Mutations of a minibinder against a Priestia nucleotidyltransferase

The starting design was a 76-residue minibinder with four helices, modelled against a largely helical face of a nucleotidyltransferase from Priestia. All structures and effects on binding described here were computed, and none was measured in a laboratory.

Target sequence: MRKIVQYETKWSLLYQMEKEALLNTLKDFSVDIEHIGSTSVPGLAGSPIVDILIGVKREEDINEVRAILKNKSHVYVAEKEMFVLLKEGVPAAHYPPIMTAKNARRLIPHDARRSHVYVTVSESPYWNERINFREQLRSSERARKKYEGMKYELSKRLWNDISTYEYKKEEFIQRSL

Starting binder sequence: MKKYTSAELNAMTSEELAAVGRADGIALDMFIALIRIVDLTKEERLYFVDKLETIFANDPEKMERIAAFRAEVEAQ

Here is the predicted structure of the unmutated complex.
Amino acid sequence: MRKIVQYETKWSLLYQMEKEALLNTLKDFSVDIEHIGSTSVPGLAGSPIVDILIGVKREEDINEVRAILKNKSHVYVAEKEMFVLLKEGVPAAHYPPIMTAKNARRLIPHDARRSHVYVTVSESPYWNERINFREQLRSSERARKKYEGMKYELSKRLWNDISTYEYKKEEFIQRSL
Amino acid sequence: MKKYTSAELNAMTSEELAAVGRADGIALDMFIALIRIVDLTKEERLYFVDKLETIFANDPEKMERIAAFRAEVEAQ
């Protein structure tokens, strides 16, 4: 279910291609696009789903950016302000364009997902927290091993309430800031 | 493009990898160069060629270059 795999350079290549596609889609907006999550950290084992953070520079653009991505993305999970981009061969028509976090966890297997795209305001608290956490992991092998250990222990459990897993992961991130 | 070992490439962030590829110019040139040097199986290389076709679908000149690159990968 939640696979933990060794870091691979192909994740960085995939991110760069996703970024190019997103910049083309969002060419009329001023955005920052960043690689986040475990795939952004060389040497860090983790889930092989590329996490992408889009920051709109003008807060008034955020609703239009989200609307465009709904038309260019696979599934929106409003509670997480996140799009799930499905692997090729999995048509978006198989899923409602908007799903609850519970239904997305239950119905969209992780091996069907190529990327998660989060949309926020550039340099907002959320933006800064994710970038700062990435930089801590990039700069410290001890931090990487500690985070890997936490994720490995959580992944070994049979999760009936996956929101507990995500909550524990977020708690770890906040404690590390 | 400068030569890099697999270990050196594995240590790069996505930003560092993009910087290596951008030494060669435009985005398509960067992606082709990166697909050649990153440690990928043939199946994975073809997957990334498919993505290039999606990204550049509206550019006939780039699509012609991608088709030539696909033939190169298929001949491996």

Binder helices 3 and 4 covered a hydrophobic patch formed by target Leu13, Leu14 and Met17, while binder Ser14 hydrogen-bonded to target Gln16 and His35. Around these contacts, salt bridges joined binder Glu15 to target Arg134 and Arg138, binder Glu44 to target Lys10, and binder Lys51 to target Glu18 and Glu88.

In trial 1, the binder was changed by V38I and T54R, and predicted binding improved. The loop residue Val38 had touched target Thr9, and the larger isoleucine also reached Leu13. On helix 4, Thr54 had lacked a steady partner, whereas arginine lay against target Glu88. Either the added hydrophobic cover or the complementary charge may have helped. Both mutations entered the parent, the best design so far, from which each new variant was made and against which it was judged.

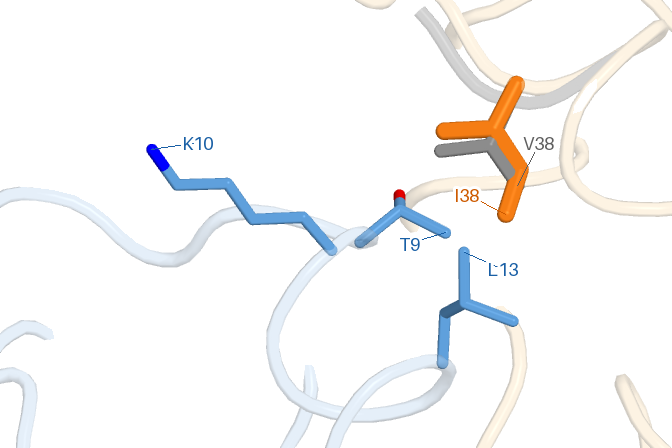
V38I near target Thr9, Lys10 and Leu13, with the old side chain in gray, the new one in orange and target residues in blue. Dashes in these pictures mark polar contacts in a single prediction; a bond that most other predictions lack is treated as absent in the text.

In trial 2, the binder carrying F31H underperformed the parent in predicted binding. Phe31 on helix 3 had spanned target Gln16, Met17 and Glu20, and the smaller, more polar histidine missed Glu20. Binder Leu17 and Ala18 also lost touch with target Ser12 and Gln16, respectively, suggesting that the phenyl ring helped seat helix 2 in this parent.

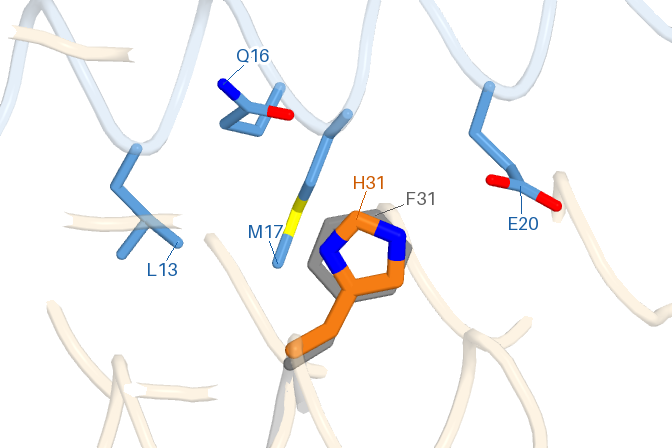
F31H with target Leu13, Gln16, Met17 and Glu20.

The trial 3 sequence, containing A11G and A18Y, was predicted to bind more loosely. Binder position 11 only grazed target Pro42 before and after, and Tyr18 met the same target residue as alanine had, Gln16. Binder Leu9 gained a backbone hydrogen bond to target Thr9, so the contacts did not explain the decline. Glycine may have destabilized helix 1, but it was not tested alone.

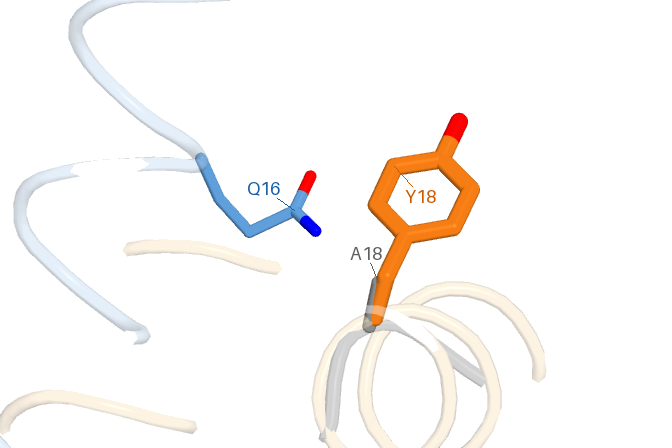
A18Y beside target Gln16.

Trial 4 introduced F31N, and a large predicted impairment followed. Asparagine retained target Met17 but gave up Gln16 and Glu20, and although binder Met30 now touched Gln16, the same helix 2 contacts disappeared as with histidine. The steeper decline suggested that a small amide replaced the phenyl ring less well than another ring did.

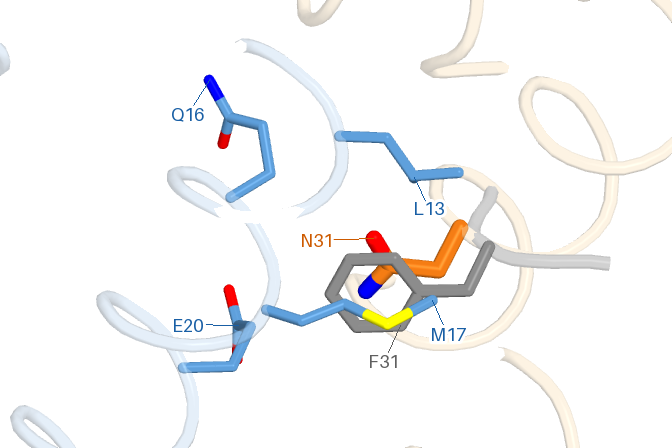
F31N with target Leu13, Gln16, Met17 and Glu20.

With A27L, E44H and K51H, the trial 5 binder fell far below the parent in predicted binding. Leu27 touched target Glu20, as alanine had. On helix 4, His44 made a hydrogen bond to target Lys10 in place of a salt bridge, and His51 stayed on the hydrophobic patch but lacked the bridges to target Glu18 and Glu88. Histidine is mostly neutral, so lost charge pairing was a plausible cause, despite a new bridge from binder Arg22 to target Glu20. Binder Asn10 and Thr13 also lost their target contacts.

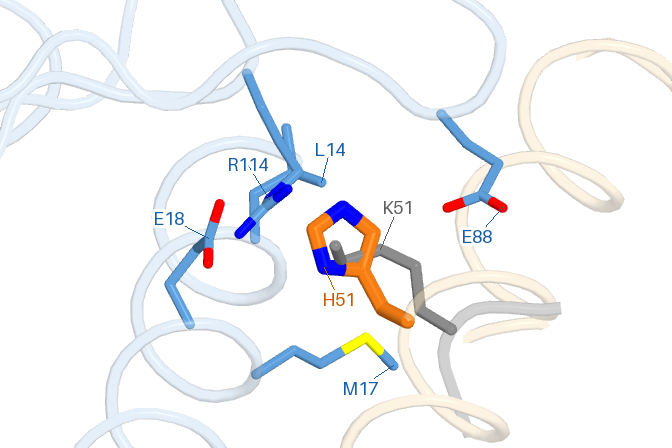
K51H among target Leu14, Met17, Glu18, Glu88 and Arg114.

In trial 6, the sequence containing L17Y, F31L and K51R was predicted to bind far more loosely. Tyr17 on helix 2 lost leucine's contacts with target Thr9 and Ser12, the binder shifted, and its Asn10 and Thr13 disengaged. Leu31 kept the partners of phenylalanine, and Arg51 kept the salt bridges while leaving target Leu14. A poor fit of the bulky tyrosine was one possible cause, though it was not isolated.

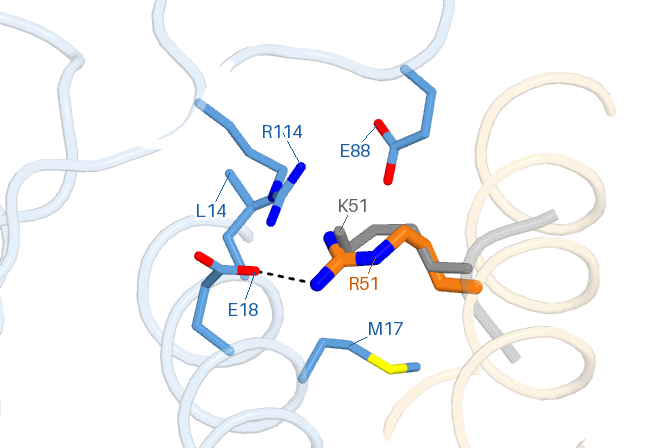
K51R among target Leu14, Met17, Glu18, Glu88 and Arg114.

Trial 7 changed the binder by Y47Q, which greatly impaired predicted binding. Tyr47 on helix 4 had rested against target Glu88 and hydrogen-bonded to it. The variant could not be placed reliably on the target, so its contacts were unknown. Glutamine can also form hydrogen bonds, which suggested that the ring's reach or surface mattered.

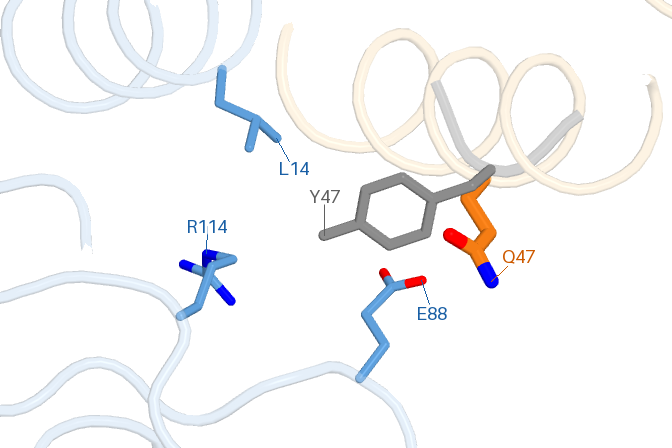
Y47Q with target Leu14, Glu88 and Arg114.

The trial 8 binder, carrying M12W, underperformed the parent by a wide predicted margin. Met12, in the loop after helix 1, had only brushed target Tyr7, Ser12 and Pro42. Tryptophan found no steady partner, while binder Asn10 lost target Thr9 and binder Thr13 lost target Pro42 and Arg138. The large indole probably disturbed the segment that positioned these neighbors.

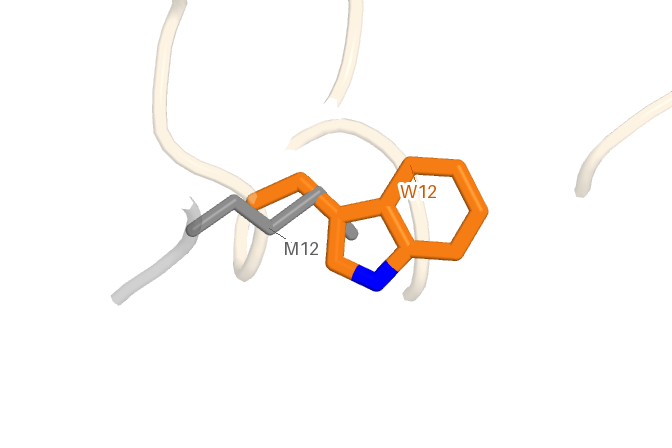
M12W, with the old binder superimposed on the new pose.

The sequence containing L9Y, S14R and R54Y, in trial 9, was expected to bind far more weakly. In the parent, Leu9 had skimmed target Thr9, Arg54 had met target Glu88, and Ser14 had nestled among target Ser12, Tyr15 and His35. No dependable arrangement emerged for the variant. Arginine may have been too large for the serine's site, though the other mutations could also have contributed.

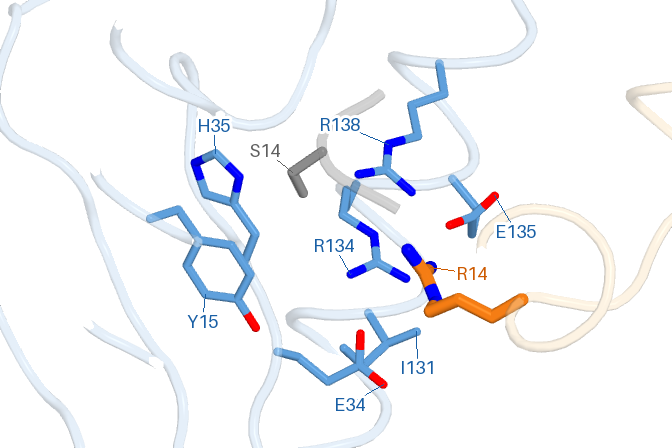
S14R laid onto the earlier pose, with target residues including Tyr15, Glu34, His35, Arg134 and Arg138.

In trial 10, the mutation was E44G, and computed binding dropped sharply. Glycine removed the salt bridge to target Lys10, the binder shifted, and its Ser14 and Leu17 lost packing against target His35 and Ser12, respectively. Any relief of repulsion from target Glu8 was apparently outweighed by the missing bridge or a more flexible helix 4.

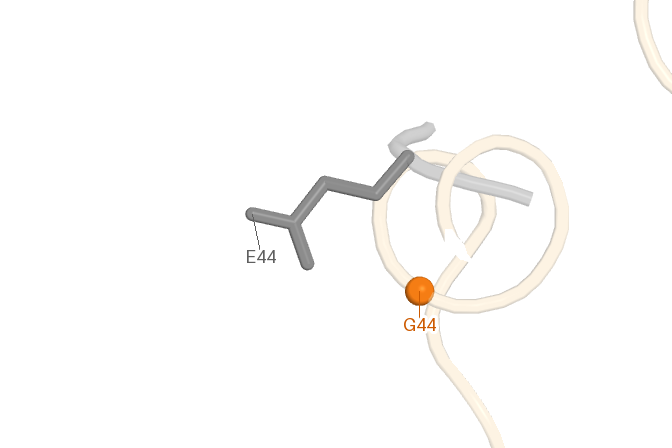
E44G, with the old binder superimposed on the new pose.

Carrying E15Q, the trial 11 binder fell far short of the parent in predicted binding. Glu15 on helix 2 had paired with target Arg134 and Arg138, despite lying near target Glu34. The variant's position on the target was uncertain, but because glutamine is nearly the same size as glutamate, the result pointed to a need for the negative charge.

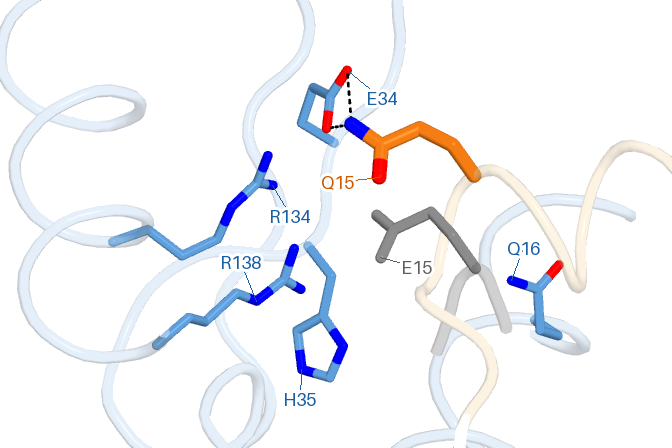
E15Q with target Gln16, Glu34, His35, Arg134 and Arg138.

In trial 12, the sequence containing D24Y was predicted to bind far more tightly, and it became the parent. Neither aspartate nor tyrosine at this helix 2 position touched the target steadily. Binder Met12 gained a backbone hydrogen bond to target Tyr7, but the contacts did little to explain so large a change. An indirect effect on the binder's own fold was possible.

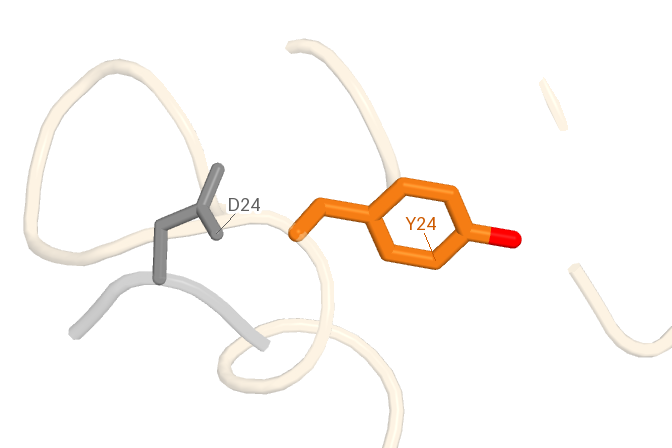
D24Y, with the old binder superimposed on the new pose.

Trial 13 combined I26G, F31H and K51R, and predicted binding was enhanced. Loop position 26 stayed off the interface, and His31 again missed target Glu20, which binder Phe56 now reached. Arg51 kept the bridges to target Glu18 and Glu88 and exchanged packing on Leu14 for Arg114. Backbone hydrogen bonds from binder Asn10 and Met12 were lost. Since F31H alone had been unfavorable, its companions or the Tyr24 background may have compensated. All three mutations were carried forward.

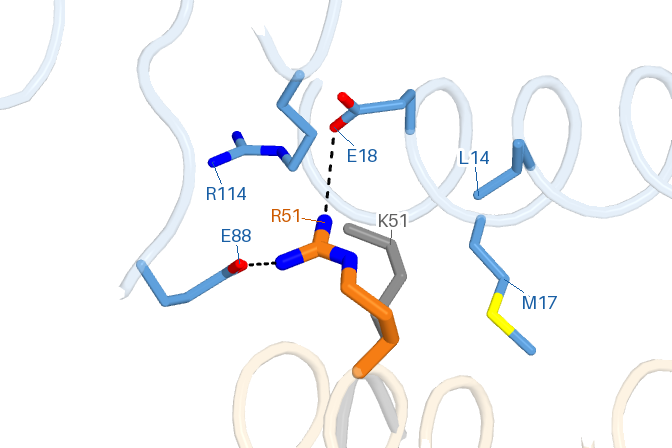
K51R with target Leu14, Met17, Glu18, Glu88 and Arg114.

The trial 14 binder, carrying R54H, roughly matched the parent in predicted binding and was not adopted. Arg54 had by then formed a salt bridge with target Glu88, and histidine kept the contact without the bridge. That charge pair therefore seemed dispensable, perhaps because binder Arg51 also engaged Glu88.

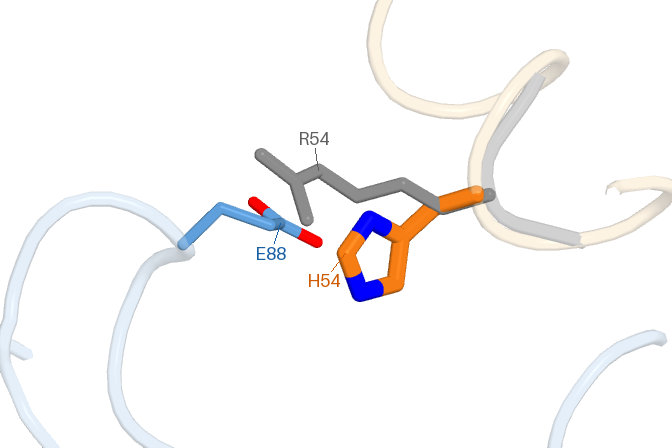
R54H beside target Glu88.

In trial 15, the sequence containing N10L and A18R was predicted to bind much more loosely. Asn10 on helix 1 had hydrogen-bonded to target Thr9, which a leucine side chain cannot do, and arginine added bulk and charge where Ala18 had met target Gln16. The variant had no reliable placement, and either mutation could have been responsible.

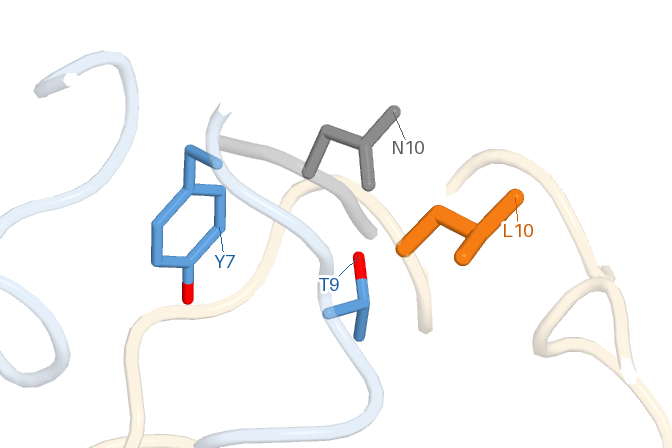
N10L laid onto the earlier pose, near target Tyr7 and Thr9.

The best design overall came from trial 13. It carried D24Y, I26G, F31H, V38I, K51R and T54R, had a confidently modelled interface, and was predicted to bind far better than the starting design.

Final binder sequence: MKKYTSAELNAMTSEELAAVGRAYGGALDMHIALIRIIDLTKEERLYFVDRLERIFANDPEKMERIAAFRAEVEAQ

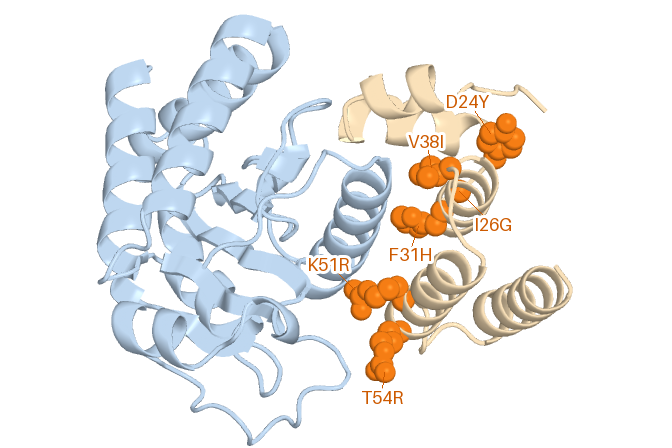
The final complex, with the target in pale blue, the binder in pale orange and side chains that differ from the start as orange spheres.

Overall, the predictions favored a binder that covered target Leu13, Leu14 and Met17 with hydrophobic side chains, supplied by Ile38 and Tyr47 together with the untested Leu34, Ile35, Phe48, Leu52 and Ile55. Around this patch, they favored acidic residues at binder positions 15 and 44, facing target Arg134, Arg138 and Lys10, and probably lysine or arginine at 51, facing target Glu18 and Glu88. Binder position 31 was best served by a ring, with histidine succeeding only alongside other mutations, while position 54 accepted arginine or histidine. Tyrosine was preferred to aspartate at 24, away from the interface. The predictions argued against neutralizing binder Glu15 or Glu44, placing amides at 31 or 47, and putting tryptophan at 12. Less certainly, because these mutations came in groups, they discouraged replacing binder Asn10 or adding bulk at 14, 17 and 18.